A tryptophan on a strand of the target, a bacterial DUF4065 domain-containing protein, marks the site where a 66-residue helical minibinder sits.

Target sequence: MAVSSAKRVSAKVVSAKAVANKFLEFADKEKKGKQLTNMQLQMLVYIAQGYTLAITDNKLYFEDTLAWRWGPVIVNLYQSLRKYGRSYVTEHLDVGLEEIHLEEDEEKIEIIKEVYKRYGGCSGLQLSNITQKPNTPWSKTWGKGGKRVFVGEKRVVVPSIIDVSIIKDYYLRTLEAEKEAYLLEKR

Starting binder: MTKISKKLADELLEFVDKNPGLTDDEKAFIMHLVLEKDNGGTIDLTEEEIYEILEEIKKEAEERQQ

Here is the predicted structure of the unmutated complex.
Amino acid sequence: MAVSSAKRVSAKVVSAKAVANKFLEFADKEKKGKQLTNMQLQMLVYIAQGYTLAITDNKLYFEDTLAWRWGPVIVNLYQSLRKYGRSYVTEHLDVGLEEIHLEEDEEKIEIIKEVYKRYGGCSGLQLSNITQKPNTPWSKTWGKGGKRVFVGEKRVVVPSIIDVSIIKDYYLRTLEAEKEAYLLEKR
Amino acid sequence: MTKISKKLADELLEFVDKNPGLTDDEKAFIMHLVLEKDNGGTIDLTEEEIYEILEEIKKEAEERQQ
């Protein structure tokens, strides 16, 4: 058995709910206290997946991310937070051992922390706009007006999965652009 | 053109739970309706058309499960 196989087993993916709880934890620790909405959490968790794929070549959470008319969405996370409507999320989500596995992964925790620093101050609308820019994974997936299928005898639009490889490629380019911008500012 | 009522949205979620033979596309359609309702959007179907679709896919799902 290869040593690299053992290391990949230790880099387990978690639920999107476990990732959302980490963002809630960081928000709770701010001096003024910060609250997050369902929309903010959807976007923050998605962005963290993107950076995790780019930096580690591994998924942060196991659920699919779908493209729908108003941006990326993680269905199980959305349903878990649906009771809050547009209000702030006030309680951590019930997760089993997934939080324990996430806490053991220092690299993923640091990525989530950095995403929170950069994007945690953005509104859900601002984050929605960021994820819907041209050439984003969302726009490449939804950009034909969504998937059209027959449901019963009607032809309807349905949300469709954003390919993980498209997400990874985009955030690899994002990291490279951020590095170049940083070096340019240091000259 | 149609805003989905709270009553229908609640029924949509129960419909998925009660009908295990639904295809992925059928489930995605139902979730799309719930997402649009929750976010103040509209759907190009009337509620009557939506109920007709639900009955049709319930029958199809039951036939798949025989």
């Amino acid at each position: 058995m290869a040593v690299s196989s053992a290391k990949r087993v230790s880099a387990k993916v978690v639920s999107a709910k476990a990732v959302a709880n980490k963002f809630l934890e960081f928000a709770d620790k701010e001096k003024k206290g910060k609250q997050l909405t369902n929309m903010q959490l959807q976007m923050l968790v998605y962005i963290a997946q993107g950076y995790t794929l780019a930096i580690t070549d591994n998924k942060l959470y196991f659920e699919d991310t779908l493209a729908w008319r108003w941006g990326p969405v993680i269905v199980n996370l959305y349903q878990s937070l649906r009771k809050y409507g547009r209000s702030y999320v006030t309680e951590h989500l019930d997760v089993g051992l997934e939080e324990i596995h996430l806490e053991e992964d220092e690299e993923k925790i640091e990525i989530i922390k950095e995403v929170y620093k950069r994007y945690g101050g953005c509104s859900g609308l601002q984050l929605s706009n960021i994820t819907q820019k041209p050439n984003t994974p969302w726009s490449k997936t939804w950009g034909k007006g969504g998937k059209r299928v027959f449901v019963g005898e009607k032809r309807v639009v349905v949300p469709s999965i954003i390919d993980v490889s498209i997400i990874k490629d985009y955030y690899l380019r994002t990291l490279e652009a951020e590095k170049e911008a940083y070096l340019l500012e240091k000259r | 053109m149609t805003k989905i009522s709270k009553k229908l949205a609640d029924e949509l979620l129960e419909f998925v739970d009660k009908n295990p033979g639904l295809t992925d596309d059928e489930k995605a359609f139902i979730m799309h309706l719930v997402l649009e309702k929750d976010n103040g959007g509209t759907i190009d179907l009337t509620e009557e058309e939506i109920y007709e679709i639900l009955e049709e896919i319930k029958k199809e799902a039951e036939e798949r499960q025989q």

That tryptophan is W68. The binder's second helix lies across it and reaches target R69 in a loop and Y78, Q79 and R82 on a helix. The binder's first helix touches target R82, while its third meets the target stretch from V151 to K154. All structures and binding outcomes here are computed predictions, not measurements. Mutations are always in the binder, and each mutant is built on the current lead, initially the starting design.

What follows from E to R at position 36 and N to S at position 39? Both original residues rest on target W68 from the second helix, and E36 forms a salt bridge with target R69.

Result: The pair is predicted to diminish binding sharply and is dropped. No reliable pose emerges, though arginine facing target R69 could turn attraction into repulsion.

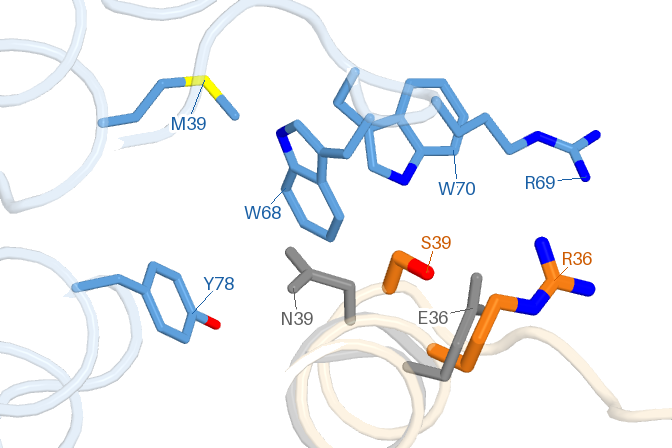
Binder N to S at position 39 and E to R at position 36, old side chains gray and new orange, with target M39, W68, R69, W70 and Y78 in blue. Each close-up shows one of several predicted models, with close polar atoms joined by dashes; a bond that most other predictions lack is treated as absent in the text.

What if E to Y at position 36 replaces that same glutamate, alongside A to V at position 28, which touches target V158?

Result: Predicted binding is essentially unchanged, and the lead stays. Y36 lies against target W70 and V28 adds target L66. These contacts, with new hydrogen bonds elsewhere, may offset the lost salt bridge.

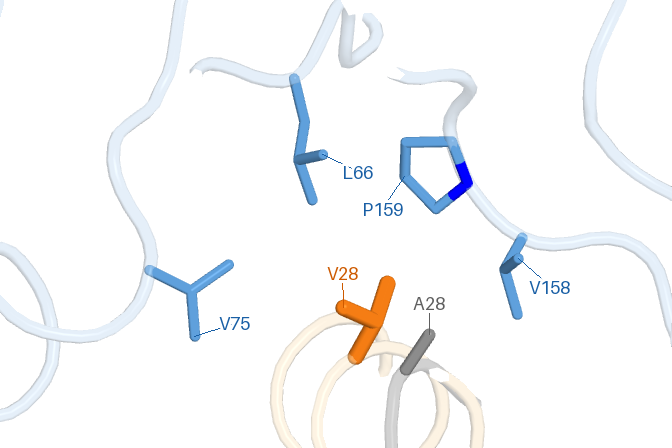
A to V at position 28, near target L66 and V158.

Second-helix D25 pairs with target K147 and touches V149, while binder D38 pairs with target R82 and hydrogen-bonds to Y78. How do D to A at position 25 and D to E at position 38 fare?

Result: Modelled binding diminishes greatly, with no trustworthy pose. Alanine cannot form a salt bridge and glutamate may be too long, so either could be responsible.

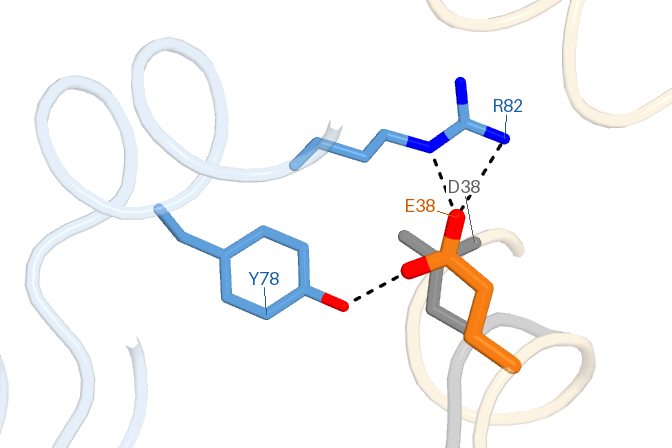
D to E at position 38, beside target Y78 and R82.

What about D to Y at position 38 with E to Y at position 56? Third-helix E56 touches target G152 and E153, bonding to the latter's backbone despite their like charges.

Result: A large loss of binding is predicted, and the binder cannot be placed with confidence. Losing the charge opposite target R82 is one plausible cause.

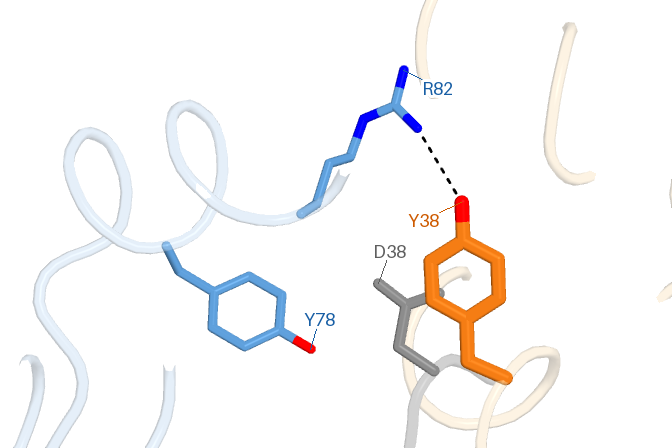
D to Y at position 38, with target Y78 and R82.

Binder A9 grazes target R82, E26 grazes target V151, and H32 leans on target P159. What comes of A to M at position 9, E to K at position 26 and H to K at position 32?

Result: Computed binding holds level, so none is kept. M9 settles against target R82, K26 meets target V149 and V151, and K32 bonds to the backbone of target V157. Extra contacts need not bring a gain.

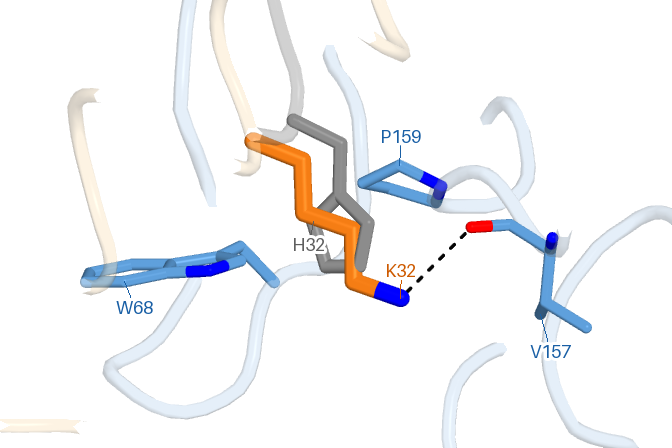
H to K at position 32, among target W68, V157 and P159.

How does the lead respond to H to N at position 32, K to Q at position 37 and E to F at position 56? H32 touches target P159, K37 has no stable partner, and E56 lies by target E153.

Result: This mutant is predicted to boost binding and becomes the current lead. N32 hydrogen-bonds to target W68, Q37 brushes target R82, and F56 covers target V151 and G152. The new bond and relief of charge repulsion may both help.

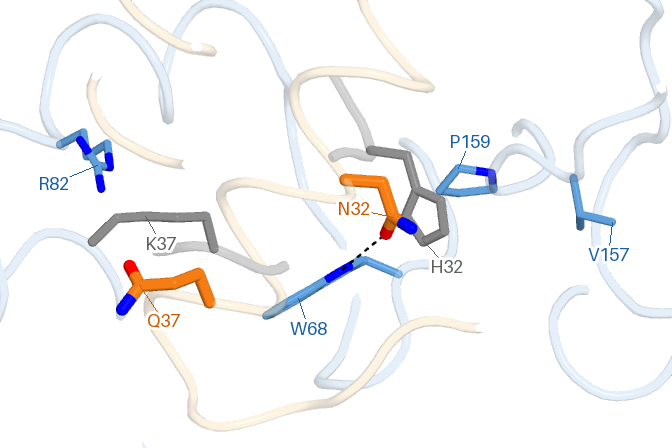
H to N at position 32 and K to Q at position 37, with target W68, R82 and P159.

First-helix A9 only skims target R82, and third-helix E49 forms a salt bridge with target K154. What do A to N at position 9 and E to D at position 49 do?

Result: They are predicted to diminish binding severely. Both positions keep their contacts, although binder D17 loses its bond to target Q79 and K27 leaves target V75. The local contacts do not explain so large a drop.

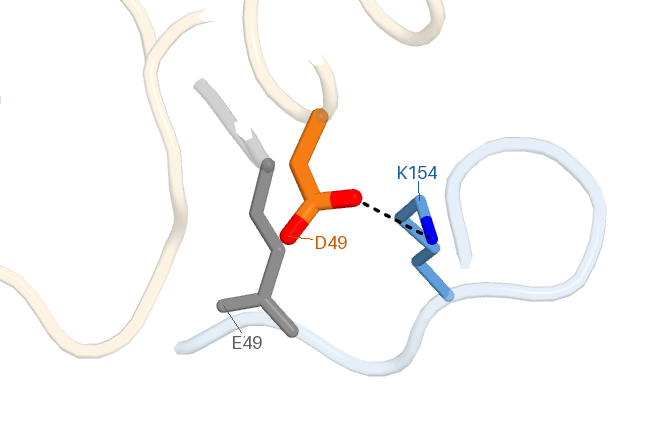
E to D at position 49, opposite target K154.

Binder K27 touches target V75 and bonds to N76, while binder F56 covers target V151 and G152. What happens with K to H at position 27 and F to K at position 56?

Result: Predicted binding gets a boost, and both mutations enter the current lead. H27 keeps target V75 and bonds to Q79 instead, while K56 forms a salt bridge with target E153. Either new polar pairing could account for the gain.

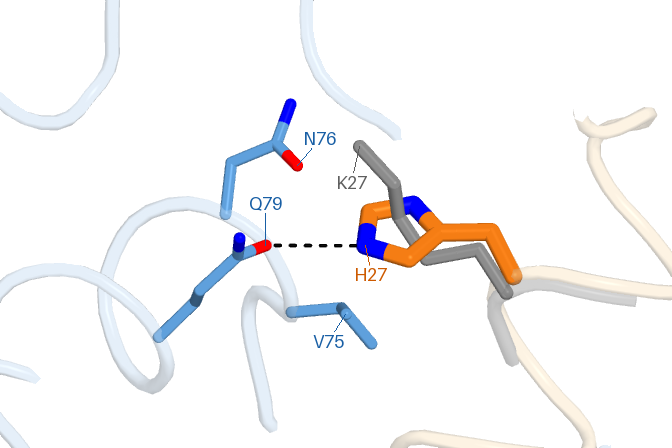
K to H at position 27, near target V75, N76 and Q79.

What is the effect of A to E at position 9, at the fringe of target R82, plus N to D at position 39, which now touches target W68 and W70?

Result: Binding is expected to diminish steeply, and no dependable pose is found. A charge pressed against two tryptophans may be costly to strip of water, but that mutation is not tested alone.

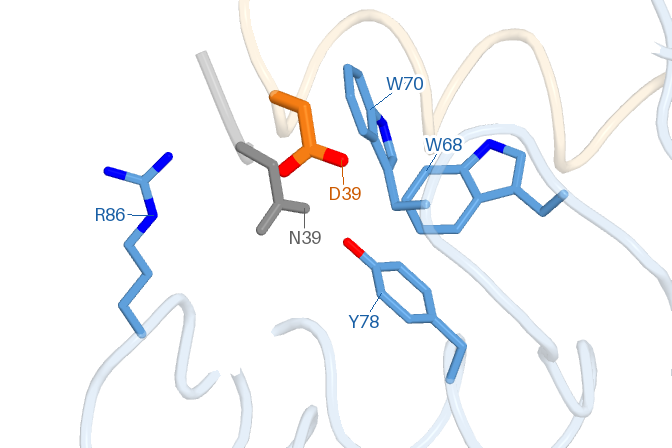
N to D at position 39, with target W68, W70, Y78 and R86.

Binder Q37 brushes target R82, and third-helix I53 nestles against target V151 and K154. Where do Q to E at position 37 and I to Q at position 53 take the design?

Result: Modelled binding is greatly diminished. E37 gains a salt bridge with target R82, but Q53 retains only target V151, and binder H27 loses its bond to target Q79. A polar amide probably replaces isoleucine's nonpolar surface poorly.

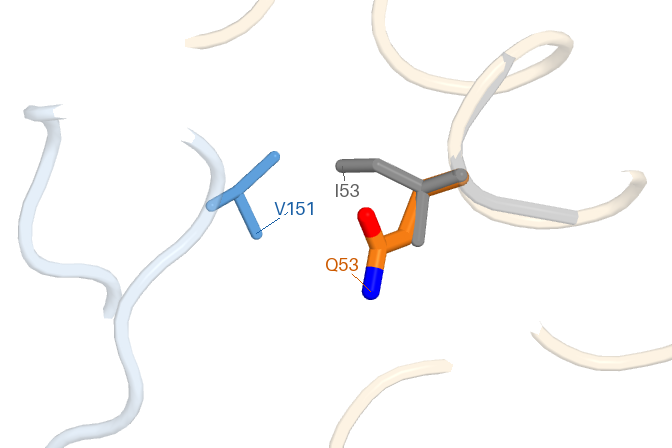
I to Q at position 53 beside target V151, with the old binder overlaid on the new pose.

What of D to F at position 38 and E to K at position 49, which replace the partners of target R82 and K154?

Result: The prediction is much weaker binding. F38 lies against target Y78, Q79 and R82 without the aspartate's polar bonds, and K49 finds no lasting contact. Ring packing apparently cannot make up for the lost charge pairs.

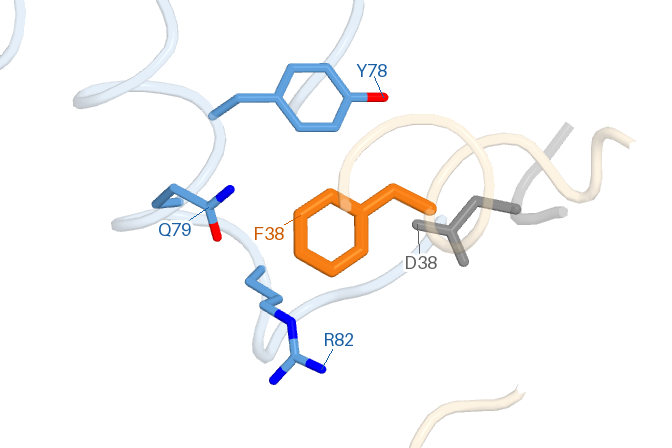
D to F at position 38, among target Y78, Q79 and R82.

Second-helix M31 rests on target V75 and Q79, and binder K56 pairs with target E153. How do M to L at position 31 and K to S at position 56 compare with the lead?

Result: Together they are predicted to diminish binding markedly. L31 keeps both contacts and adds target W68, whereas S56 scarcely reaches target G152 and E153. The missing salt bridge or leucine's branched shape may be at fault.

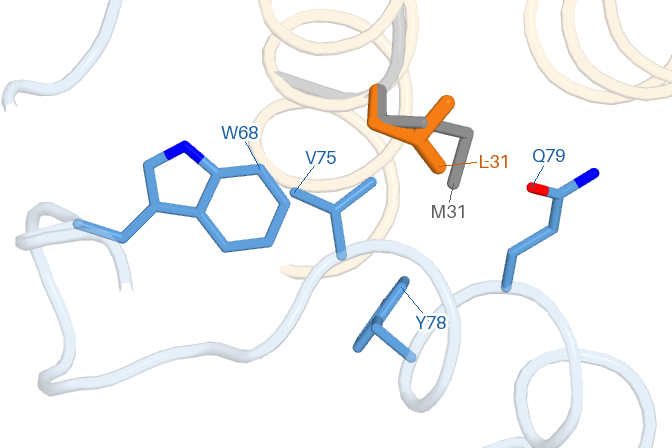
M to L at position 31, with target W68, V75, Y78 and Q79.

Binder H27 and N32 hydrogen-bond to target Q79 and W68, respectively. What follows H to K at position 27 and N to A at position 32?

Result: Computed binding falls far below the lead's. K27 has no settled partner, and A32 touches only target V158. Earlier leads accommodate K27, which hints that removing the asparagine matters.

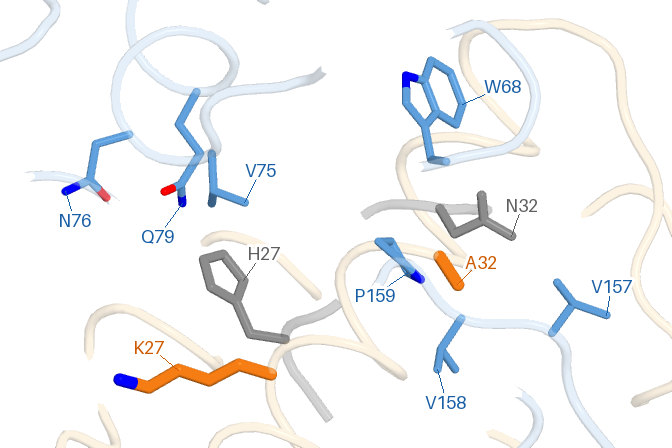
N to A at position 32 and H to K at position 27, with target W68, V75, Q79 and V158.

Binder E36 now bonds to target W68 as well as R69, and K56 still pairs with target E153. What do E to Y at position 36 and K to I at position 56 bring?

Result: The mutant is predicted to diminish binding. Y36 moves to target W70 and I56 to target V151, giving up both salt bridges. Since Y36 is tolerated alongside V28, suspicion leans toward position 56, though the backgrounds differ.

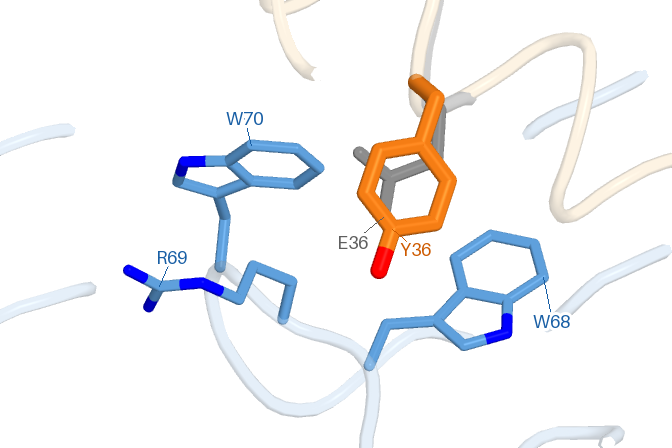
E to Y at position 36, near target W68, R69 and W70.

How about V to T at position 16, which skims target Q79, with F to V at position 29, which spans target V151, V156 and V158?

Result: Expected binding diminishes. T16 bonds to target Q79, but binder D17 stops doing so. V29 trades target V151 for V149, and binder K56 loses its salt bridge. The smaller side chain may fill this valine patch less well.

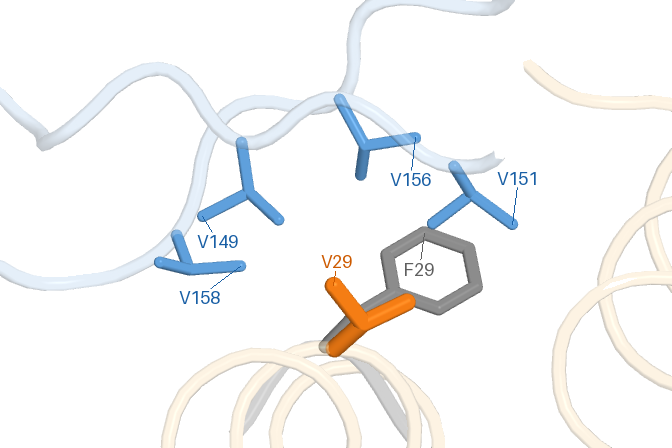
F to V at position 29, among target V149, V151, V156 and V158.

Binder D17 bonds to target Q79, M31 touches target V75 and Q79, and K56 pairs with target E153. What happens with D to E at position 17, M to L at position 31 and K to D at position 56?

Result: Binding is predicted to diminish heavily. Neither E17 nor L31 holds target Q79, and D56 bonds to the backbone of target E153 while bringing like charges together. Each change could contribute.

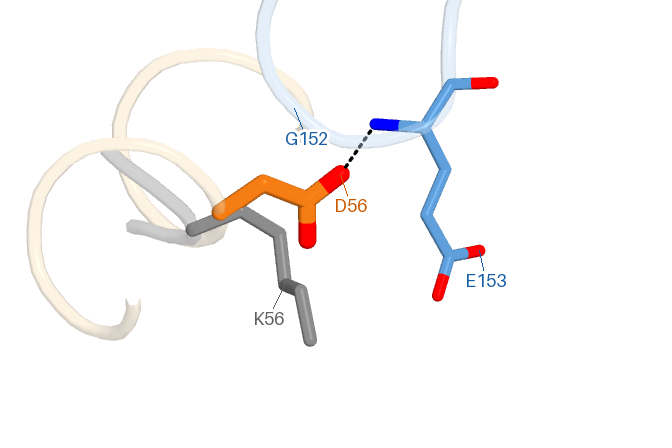
K to D at position 56, beside target G152 and E153.

What comes of D to N at position 17, the first-helix partner of target Q79, with L to Y at position 35, which sits among target W68, V73 and Y78?

Result: These mutations are predicted to boost binding and are carried forward. N17 preserves the hydrogen bond. Y35 keeps leucine's contacts, reaches target W70 and bonds to its backbone. A ring tipped with a hydroxyl plausibly suits this aromatic pocket, although N17 may share the credit.

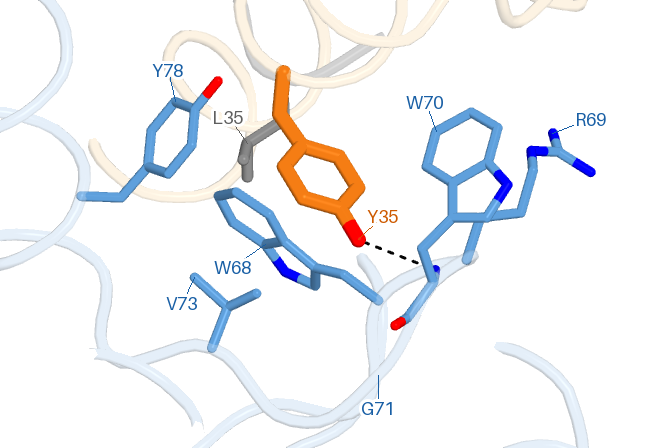
L to Y at position 35, with target W68, W70, V73 and Y78.

This last mutant is the best design overall: MTKISKKLADELLEFVNKNPGLTDDEHAFIMNLVYEQDNGGTIDLTEEEIYEILEKIKKEAEERQQ

It differs from the start by N17, H27, N32, Y35, Q37 and K56, and is predicted to bind far better, with a confidently modelled interface.

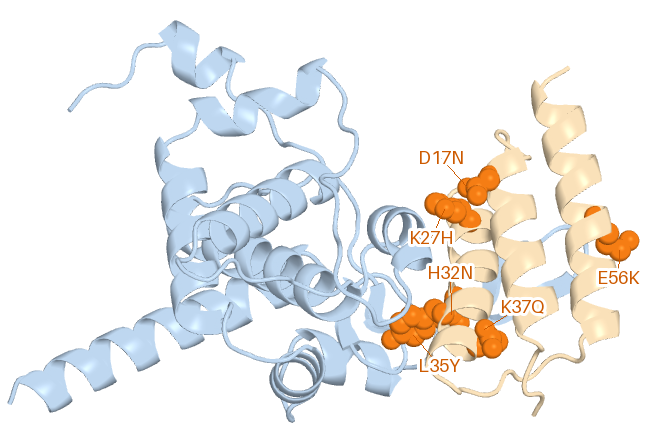
The final complex, with the target pale blue, the binder pale orange and side chains that differ from the start as orange spheres.

The predictions favor a binder whose second helix carries most of the interface: tyrosine at position 35 among the target's aromatic residues, asparagine at 32 beside target W68, and flexible methionine at 31 across target V75, Y78 and Q79. Around that core, binder D25, E36 and D38 meet target K147, R69 and R82, respectively, while binder N17 and H27 hydrogen-bond to target Q79. Nonpolar binder F29, I53 and I57 cover the target's valine-rich strands. Lysine is favored at position 56, although its salt bridge is absent from the final model.

The predictions disfavor mutants that replace binder D38, N39 or E49, put leucine at 31, shrink F29 or N32, make position 53 polar, or return an acid to 56. Because every mutant combines mutations, these preferences remain inferences about individual positions.